# Side-chain swaps in a nanobody directed at thioredoxin 1

The target is thioredoxin 1 from Aquitalea magnusonii, a member of a family of small redox proteins. The site combines helix and loop segments and is rich in basic side chains. The binder is a 118-residue nanobody. All structures and binding outcomes described here are computed, and none is an experimental measurement.

Target sequence: MAFNSTFTPQDQEATAEQLASERGWLLLEFGAPWCAHCQAAQPLLAAAMQAHPQLAHRKIEDGKGRRLGRTFAVKLWPTLILLRDGQEAGRLVRPDNAAAIRQLLDQATANS

Starting nanobody: QVQLVQSGGGLVQAGGSLRLSCAASVRLFDDIIVGWYRQAPGKQRELVADIDSDGDTFYADSGKGRFTISRDNAKNTVYLQMNRLKPEDTAVYYCHAFVPDSEDLNAWGQGTQVTVSS

This is the structural model for those sequences.
Amino acid sequence: MAFNSTFTPQDQEATAEQLASERGWLLLEFGAPWCAHCQAAQPLLAAAMQAHPQLAHRKIEDGKGRRLGRTFAVKLWPTLILLRDGQEAGRLVRPDNAAAIRQLLDQATANS
Amino acid sequence: QVQLVQSGGGLVQAGGSLRLSCAASVRLFDDIIVGWYRQAPGKQRELVADIDSDGDTFYADSGKGRFTISRDNAKNTVYLQMNRLKPEDTAVYYCHAFVPDSEDLNAWGQGTQVTVSS
């Protein structure tokens, strides 16, 4: 299940410890439903993820009271973070084109 | 430009207490989240505690029950009270102030060393 258009409900979010123990590639997207930069990035992310149909994608709401964003030092939205076996392989902050997102995601195929 | 000035670190024996302070050059009230992070040698920087503009607090498990974050709005200062310190609490502690999804405020303090001897 590649591109995900729905934020994970807070009571279903993985903990930082659980994410650190997960194997394989995972794309984290931090943001908020009302965030204009996040909304503008959605078609760009969807387009980039067409080349990565097997890449897991989780949308995580950030902000007041949200621990994962603090753990990953997220400040601006959206922030995309690619994990390999729970370790950060790279990130993009407020991407504005699909090519930059594709370059981030291509690490998942280069190191499979 | 936001400046965060930290104080209160140092060397303490296990079981002791320290209070860290973080004073900001601008008002901290409008949607600002202030947190304390720590980084031990060879480790990633990790959240210890944070407090939002409404006074709601969040504590990481490592210091839960021993650490208390508070804010004094009149002094524009956030405190981390650390009790029953253990050698594994040894790290450089950083305060961080930001407004989620805002370019206007994202500031780190200079860091203060906390060393807990056994």

Residues are numbered sequentially along each chain, without an antibody numbering scheme. On the target, the site includes Glu17, Arg67, Arg70 and Thr71 in helices, and Asp62 to Lys64, Val74 to Trp77 and Arg94 in loops. Every swap is made in the nanobody. Each variant is built from and compared with the current lead, which is initially the starting design.

Variant 1. CDR2 receives leucine in place of both Asp50, which grazes the target's Arg70, and Asp52, which rests against the target's Lys64. Predicted affinity falls sharply. The variant has no reliable placement on the target, so its contacts cannot be read. Removing two negative charges beside a basic surface is a plausible cause, although the two effects cannot be separated.

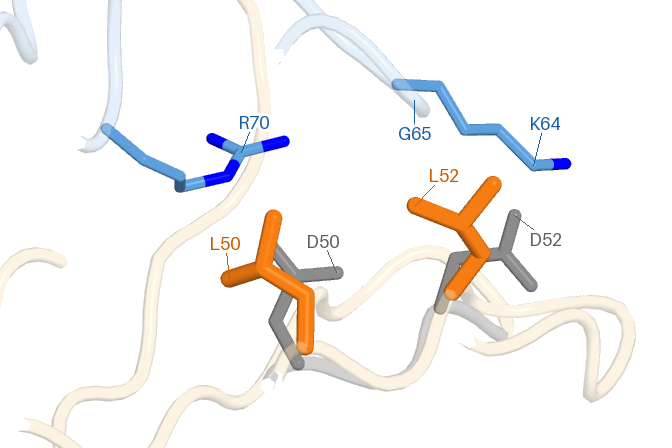
Leucines at 50 and 52 superposed near target Lys64, Gly65 and Arg70, with old side chains gray, new ones orange and target residues blue. Here and below, any dashes link polar atoms that lie close in one sampled model; a bond that most other predictions lack is treated as absent in the text.

Variant 2. This variant has glutamine in place of Leu105, a CDR3 residue with no consistent target contact. Predicted binding is essentially unchanged. The glutamine also stays clear of the target, which probably explains the tolerance. Elsewhere, the binder's Phe58 gains contact with target Arg70, and its Pro100 loses contact with target Gly63.

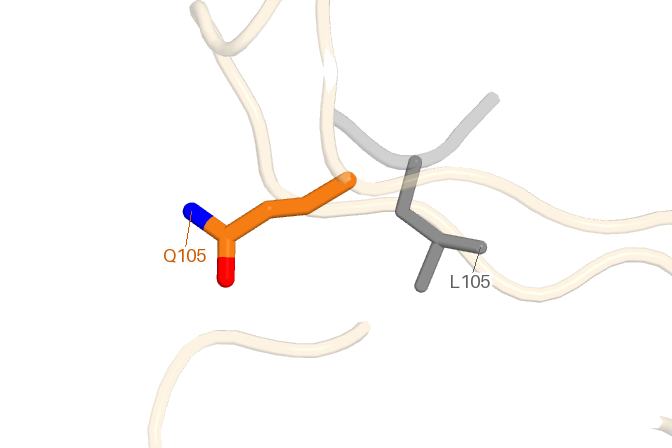
Glutamine in place of Leu105, with no target residue near enough to be drawn.

Variant 3. Three swaps are combined: tyrosine in place of Asp54, lysine in place of Phe58 and tryptophan in place of Asp101. In CDR2, Asp54 forms a salt bridge with target Lys64, and Phe58 lies against target Arg67. In CDR3, Asp101 hydrogen-bonds to the backbone of target Lys75 and Trp77, packs against Trp77 and forms a salt bridge with Arg94. Computed binding goes down, and no dependable complex emerges. The swaps remove two salt-bridging acids and put a positive charge near an arginine, and any of these changes could contribute.

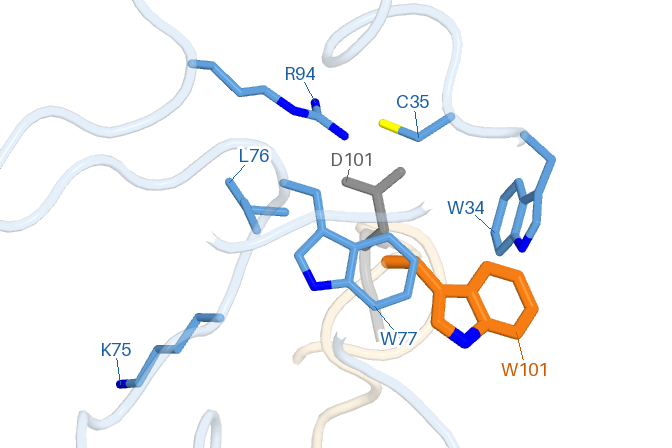
Tryptophan in place of Asp101, among target Lys75, Leu76, Trp77 and Arg94.

Variant 4. Serine stands in place of Ile33 in CDR1, glutamine in place of Phe58, and serine in place of Asn106 in CDR3. The old residues touch target Arg70, Arg67 and Lys75, respectively. Predicted affinity stays about level. Ser33 has no lasting contact and Ser106 only brushes Lys75, while Gln58 packs and hydrogen-bonds with Arg67. The binder's framework residues Tyr37 and Gln44 gain hydrogen bonds to the target backbone. Gains may offset losses, and none of the three original side chains appears indispensable.

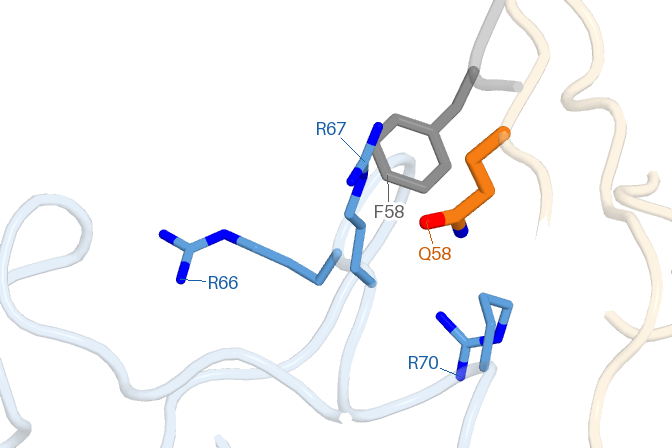
Glutamine in place of Phe58, beside target Arg66, Arg67 and Arg70.

Variant 5. The swaps are tryptophan in place of Asp52, asparagine in place of Asp54 and threonine in place of Ser102. Both aspartates contact target Lys64, while Ser102 in CDR3 lightly touches target Lys75 and Leu76. The variant is expected to be a weaker binder. Its position on the target is uncertain. The loss of two acids from CDR2 may be responsible, as may the bulk of the tryptophan.

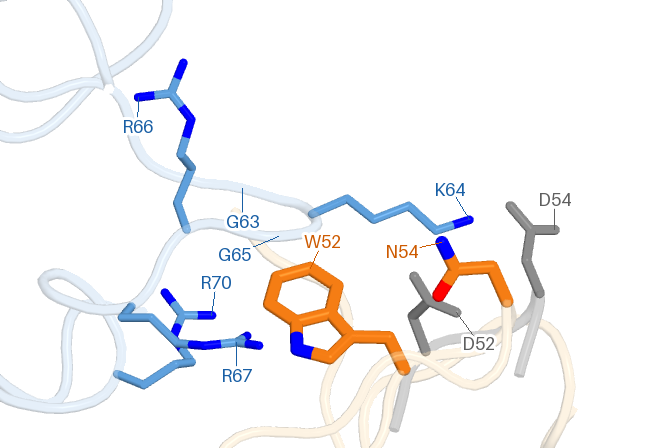
Tryptophan at 52 and asparagine at 54, near target Gly63 to Arg67 and Arg70.

Variant 6. Here tyrosine is in place of Asp52, next to target Lys64, and methionine is in place of Ser102, at the edge of target Lys75 and Leu76. Computed binding holds steady. Tyr52 packs against Lys64 and Arg70 and hydrogen-bonds to the backbone of Arg66, while Met102 only skims Leu76. The binder's Asp54 loses its salt bridge to Lys64, but its Asp56 gains one to target Arg67. Position 52 can therefore give up its charge in this setting, perhaps because other contacts compensate.

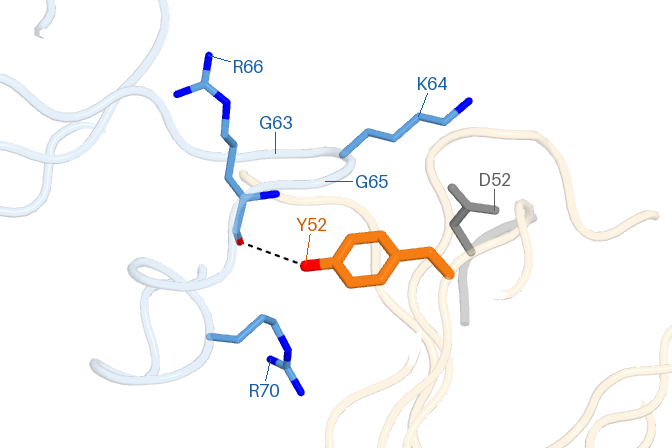
Tyrosine in place of Asp52, with target Lys64, Arg66 and Arg70.

Variant 7. A single swap puts aspartate in place of Ser102, which has only slight contact with target Lys75 and Leu76. Predicted binding is much the same. Asp102 brushes Leu76 and forms no salt bridge, while the binder's Phe58 picks up contact with target Thr71. An extra negative charge seems to offer little without a partner, even near a basic site.

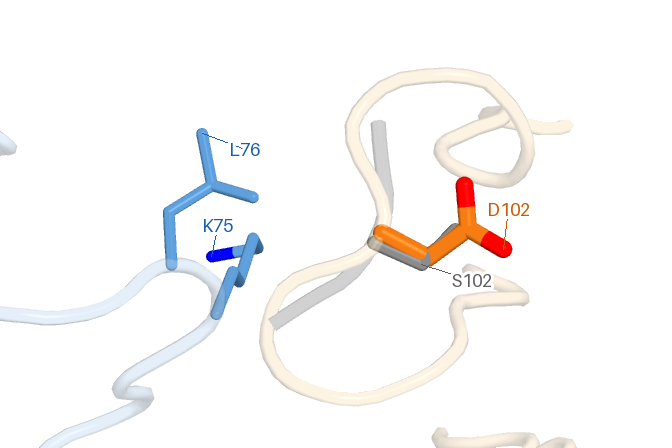
Aspartate in place of Ser102, next to target Lys75 and Leu76.

Variant 8. This variant carries leucine in place of Ile33, proline in place of Val99 and glutamate in place of Asp101. Ile33 lies against target Arg70, Val99 in CDR3 grazes target Lys75, and Asp101 links target Lys75, Trp77 and Arg94. Predicted affinity falls, and no binding arrangement is well supported. Glutamate keeps the charge but may be too long for the hydrogen bonds that aspartate makes. Proline could also distort the loop.

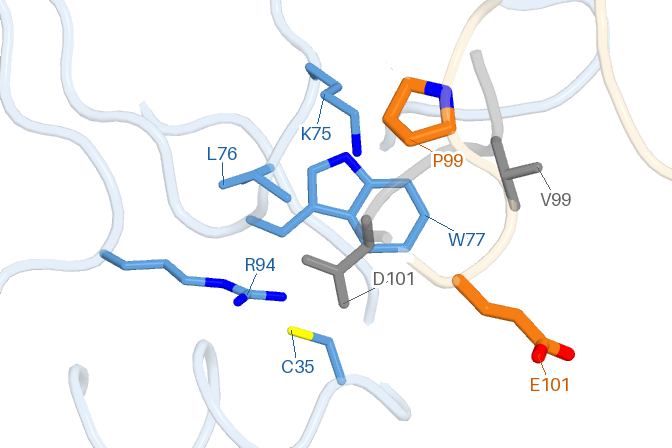
Glutamate at 101 and proline at 99, superposed near target Lys75 to Trp77 and Arg94.

Variant 9. Glutamate goes in place of Asp50, alanine in place of Asp101 and glycine in place of Ser102. Asp50 and Ser102 touch the target only lightly, whereas Asp101 is bonded to target Lys75, Trp77 and Arg94. Predicted binding is reduced, and the complex is too uncertain to inspect. Alanine can form neither the side-chain hydrogen bond nor the salt bridge of Asp101. That is a likely cause, although the other swaps may share in the loss.

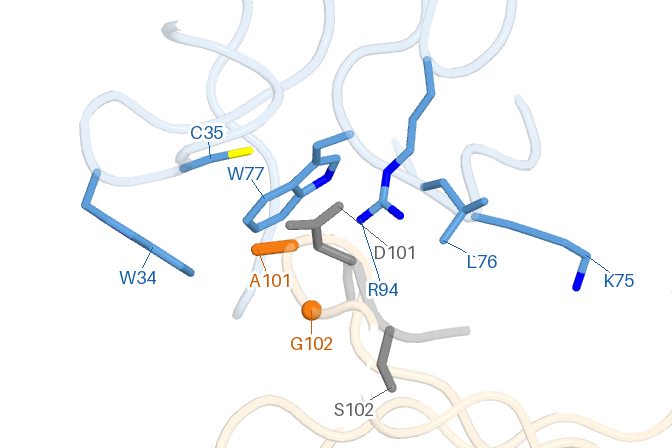
Alanine at 101 and glycine at 102, near target Lys75, Leu76, Trp77 and Arg94.

Variant 10. CDR3 has serine in place of Pro100, which packs against target Gly63 and Trp77. There is no clear change in computed binding. Ser100 keeps only the Trp77 contact, and the binder's Leu47 and Phe58 lose their contacts with target Arg70 and Arg67. The rigid proline ring appears unnecessary here.

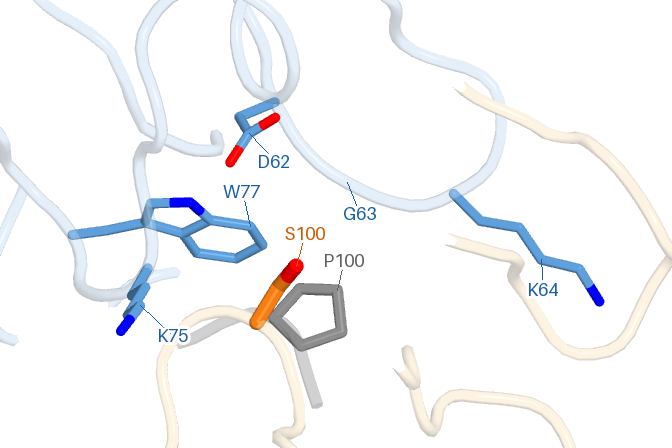
Serine in place of Pro100, near target Asp62, Gly63 and Trp77.

Variant 11. Two earlier swaps are paired: serine in place of Ile33, which contacts target Arg70, and glutamate in place of Asp101, which bridges to target Arg94 and bonds to the Lys75 and Trp77 backbone. The variant is expected to be a weaker binder, and it lacks a well-defined docking position. Because Ser33 is tolerated in variant 4, suspicion falls mainly on Glu101. Position 101 seems to need the short reach of aspartate as well as its charge.

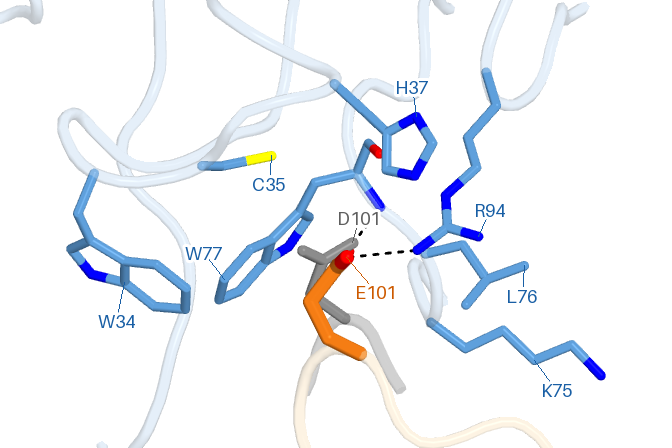
Glutamate in place of Asp101, among target Cys35, Lys75, Trp77 and Arg94.

Variant 12. Threonine is in place of Ser53, a CDR2 residue just touching target Lys64, and lysine is in place of Pro100, which rests on target Gly63 and Trp77. Predicted affinity barely moves. Thr53 has no persistent contact. Lys100 packs against Trp77, forms a salt bridge with target Asp62 and hydrogen-bonds to the backbone of Val74. The binder's Asp50 and Asp56 gain polar contacts with the target's arginines, while its Leu47 and Phe58 lose packing against them. The new bonds may simply balance the lost packing.

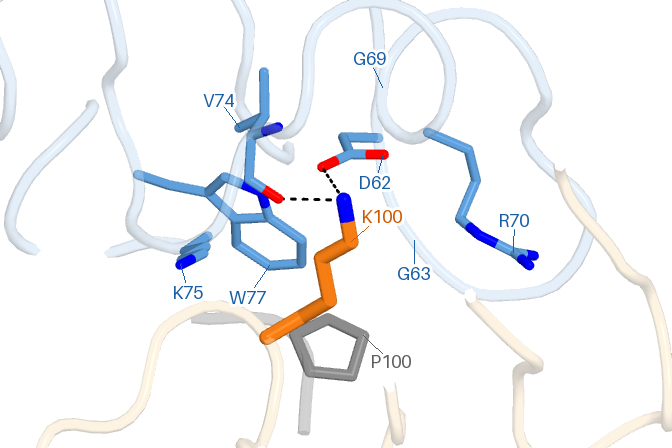
Lysine in place of Pro100, with target Asp62, Val74 and Trp77.

Variant 13. The only swap is valine in place of Phe58, whose ring lies against target Arg67. Computed binding goes up by a large margin, and this variant becomes the current lead. Val58 packs against both Arg67 and Arg70. The binder's Asp52 and Asp56 gain salt bridges to Arg70 and Arg67, respectively, and its Tyr37 gains a hydrogen bond to target Lys75, although Leu47 loses contact with Arg70. A compact hydrophobic side chain probably lets the arginines settle among the CDR2 acids. Removing the ring may not suffice, since glutamine brings no net gain in variant 4, albeit alongside other swaps.

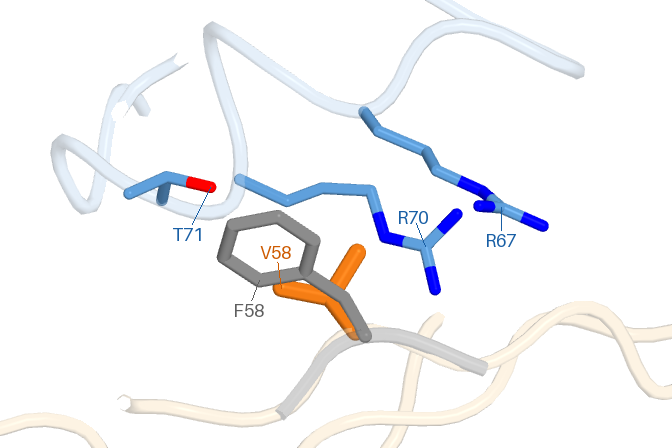
Valine in place of Phe58, superposed beside target Arg67, Arg70 and Thr71.

Variant 14. With Val58 retained, CDR3 takes tryptophan in place of Phe98, tyrosine in place of Pro100 and proline in place of Glu103. Phe98 contacts target Lys75, and Pro100 contacts Gly63 and Trp77. Glu103 lies against target Leu76 and Arg94, forming a salt bridge with the latter. Predicted binding is improved, and all three swaps pass into the current lead. Trp98 spans Arg70 and Lys75. Tyr100 packs against Asp62, Gly63, Arg70 and Trp77 and hydrogen-bonds to the Gly63 backbone. Pro103 keeps the packing without the salt bridge, and the binder's His96 gains a hydrogen bond to Lys75. Broad aromatic faces suit long basic side chains and may explain the gain, but no swap is tested alone.

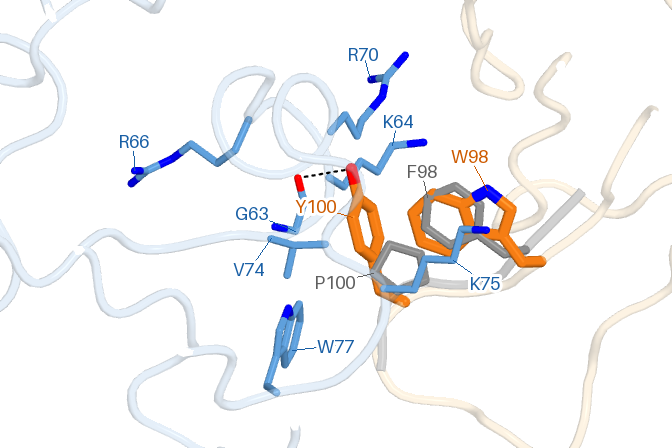
Tyrosine at 100 and tryptophan at 98, with target Gly63, Arg70, Lys75 and Trp77.

Variant 15. This variant has tyrosine in place of Asp56, a CDR2 residue that now forms salt bridges with target Arg67 and Arg70. Predicted affinity falls. Tyr56 packs against Arg67 and keeps a backbone hydrogen bond to Arg70, but both salt bridges are gone. Aromatic packing appears to be a poor substitute for a charge shared between two arginines.

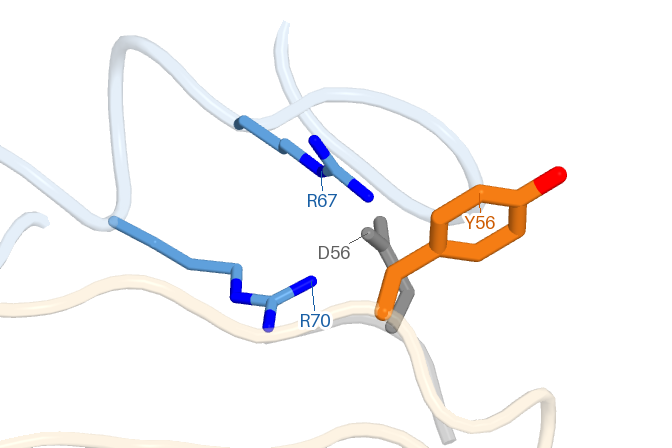
Tyrosine in place of Asp56, beside target Arg67 and Arg70.

Variant 16. CDR3 receives glutamine in place of His96, which packs and hydrogen-bonds with target Lys75, and histidine in place of Tyr100, which touches target Asp62, Gly63, Arg70 and Trp77. The variant is expected to be a stronger binder and becomes the current lead. Gln96 keeps the hydrogen bond to Lys75. His100 still packs against Gly63, Arg70 and Trp77, but lacks the Asp62 contact and the hydrogen bond to Gly63. The contacts do not explain the gain, which cannot be assigned to either swap.

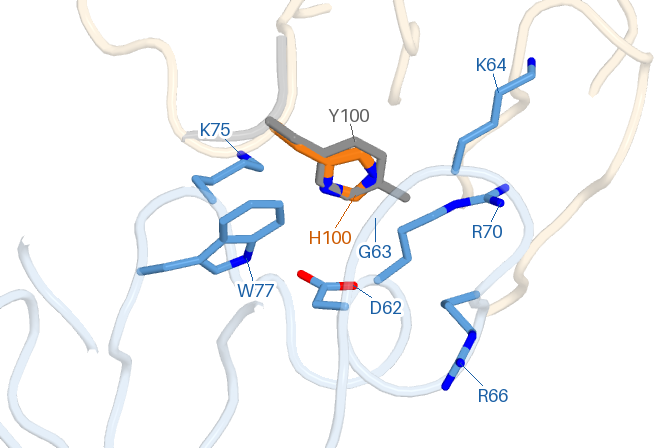
Histidine in place of Tyr100, near target Gly63, Arg70 and Trp77.

Variant 17. CDR2 has methionine in place of Asp50, tyrosine in place of Asp52 and serine in place of Asp56. In the current lead, all three aspartates form salt bridges with target Arg70, and Asp56 also pairs with Arg67. Computed binding goes down steeply, with no trustworthy model of the complex. Tyr52 is tolerated in variant 6, but there the neighbouring acids remain. Stripping the whole cluster probably leaves Arg70 without a countercharge.

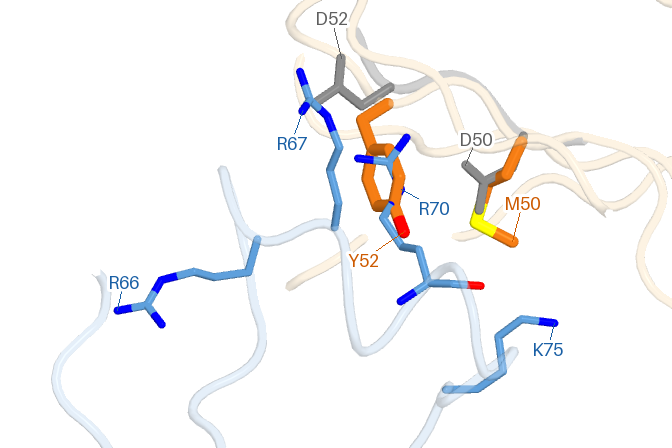
Tyrosine at 52 and methionine at 50, superposed near target Arg66, Arg67, Arg70 and Lys75.

Variant 18. The swaps are asparagine in place of Asp50, which packs and forms a salt bridge with target Arg70, and leucine in place of Ile51, which grazes the same arginine. Predicted binding is greatly reduced. Asn50 still packs and hydrogen-bonds with Arg70, and Leu51 remains marginal. The binder's Asp56 and His100 lose packing against the arginines, and its own Lys64 loses a salt bridge to target Glu17. Since asparagine is close to aspartate in shape, the missing charge is the likely cause, although Leu51 may contribute.

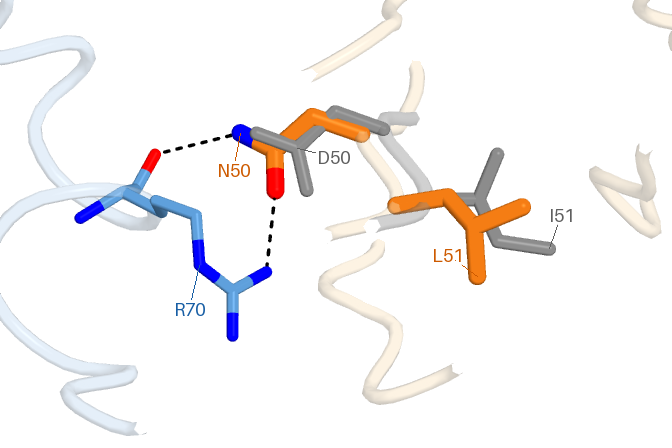
Asparagine at 50 and leucine at 51, next to target Arg70.

Variant 19. A single swap puts tyrosine in place of Asp50, the salt-bridge partner of target Arg70. Predicted affinity falls sharply, and the nanobody finds no convincing position on the target. This variant isolates position 50. Together with variant 18, it suggests that neither an aromatic ring nor neutral hydrogen bonding can replace the small acid.

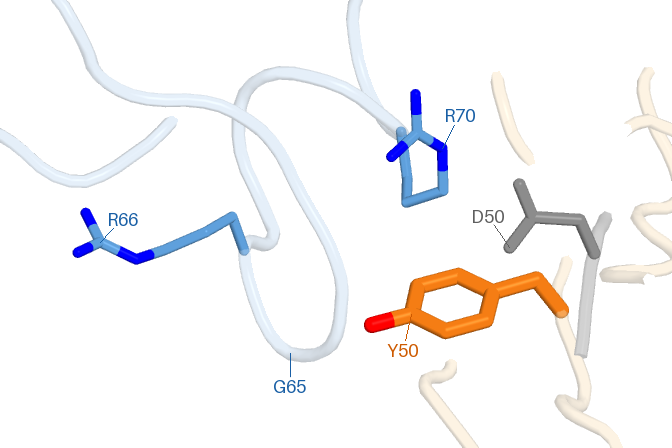
Tyrosine in place of Asp50, near target Gly65, Arg66 and Arg70.

The best design overall is variant 16, which differs from the start by Val58, Gln96, Trp98, His100 and Pro103. It is expected to be a much stronger binder than the starting nanobody, and its interface is modelled with confidence.

Final nanobody: QVQLVQSGGGLVQAGGSLRLSCAASVRLFDDIIVGWYRQAPGKQRELVADIDSDGDTVYADSGKGRFTISRDNAKNTVYLQMNRLKPEDTAVYYCQAWVHDSPDLNAWGQGTQVTVSS

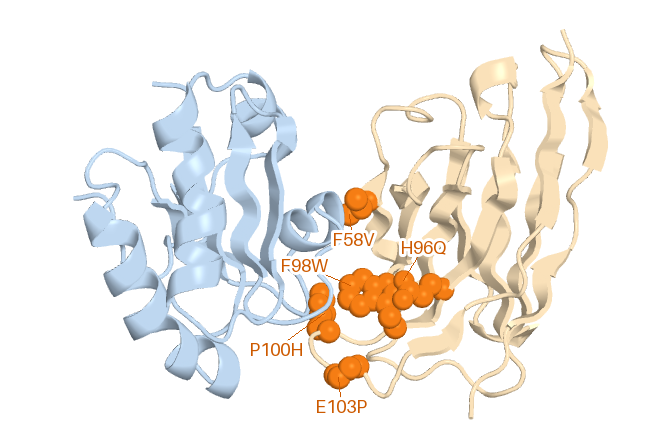
The whole final complex, with the target pale blue, the binder pale orange and the side chains that differ from the start as orange spheres.

Against this target, the predictions favor an acidic CDR2 facing the helical arginines. The binder's Asp50, Asp52 and Asp56 surround target Arg70, Asp56 also pairs with Arg67, and Asp54 pairs with target Lys64. Single swaps support the acids at 50 and 56, whereas the case for those at 52 and 54 is weaker. Beside them, position 58 is best served by compact, hydrophobic valine, which packs against target Arg67, Arg70 and Thr71.

In CDR3, the predictions favor aspartate at 101, where it ties the target's Lys75 and Trp77 backbone to Arg94. Every variant that replaces it has lower predicted affinity, although each also carries other swaps. Tryptophan at 98 and histidine at 100 supply rings against target Arg70, Lys75 and Trp77, and proline at 103 rests on Leu76. The binder's Gln96 and Tyr37 offer neutral hydrogen bonds to Lys75. These CDR3 gains are supported only in combination. Positions 102 and 105 tolerate change without predicted benefit.

The changes to avoid are neutralizing Asp50 or Asp56, removing several CDR2 acids at once, keeping a bulky phenylalanine at 58, and replacing Asp101, even with glutamate.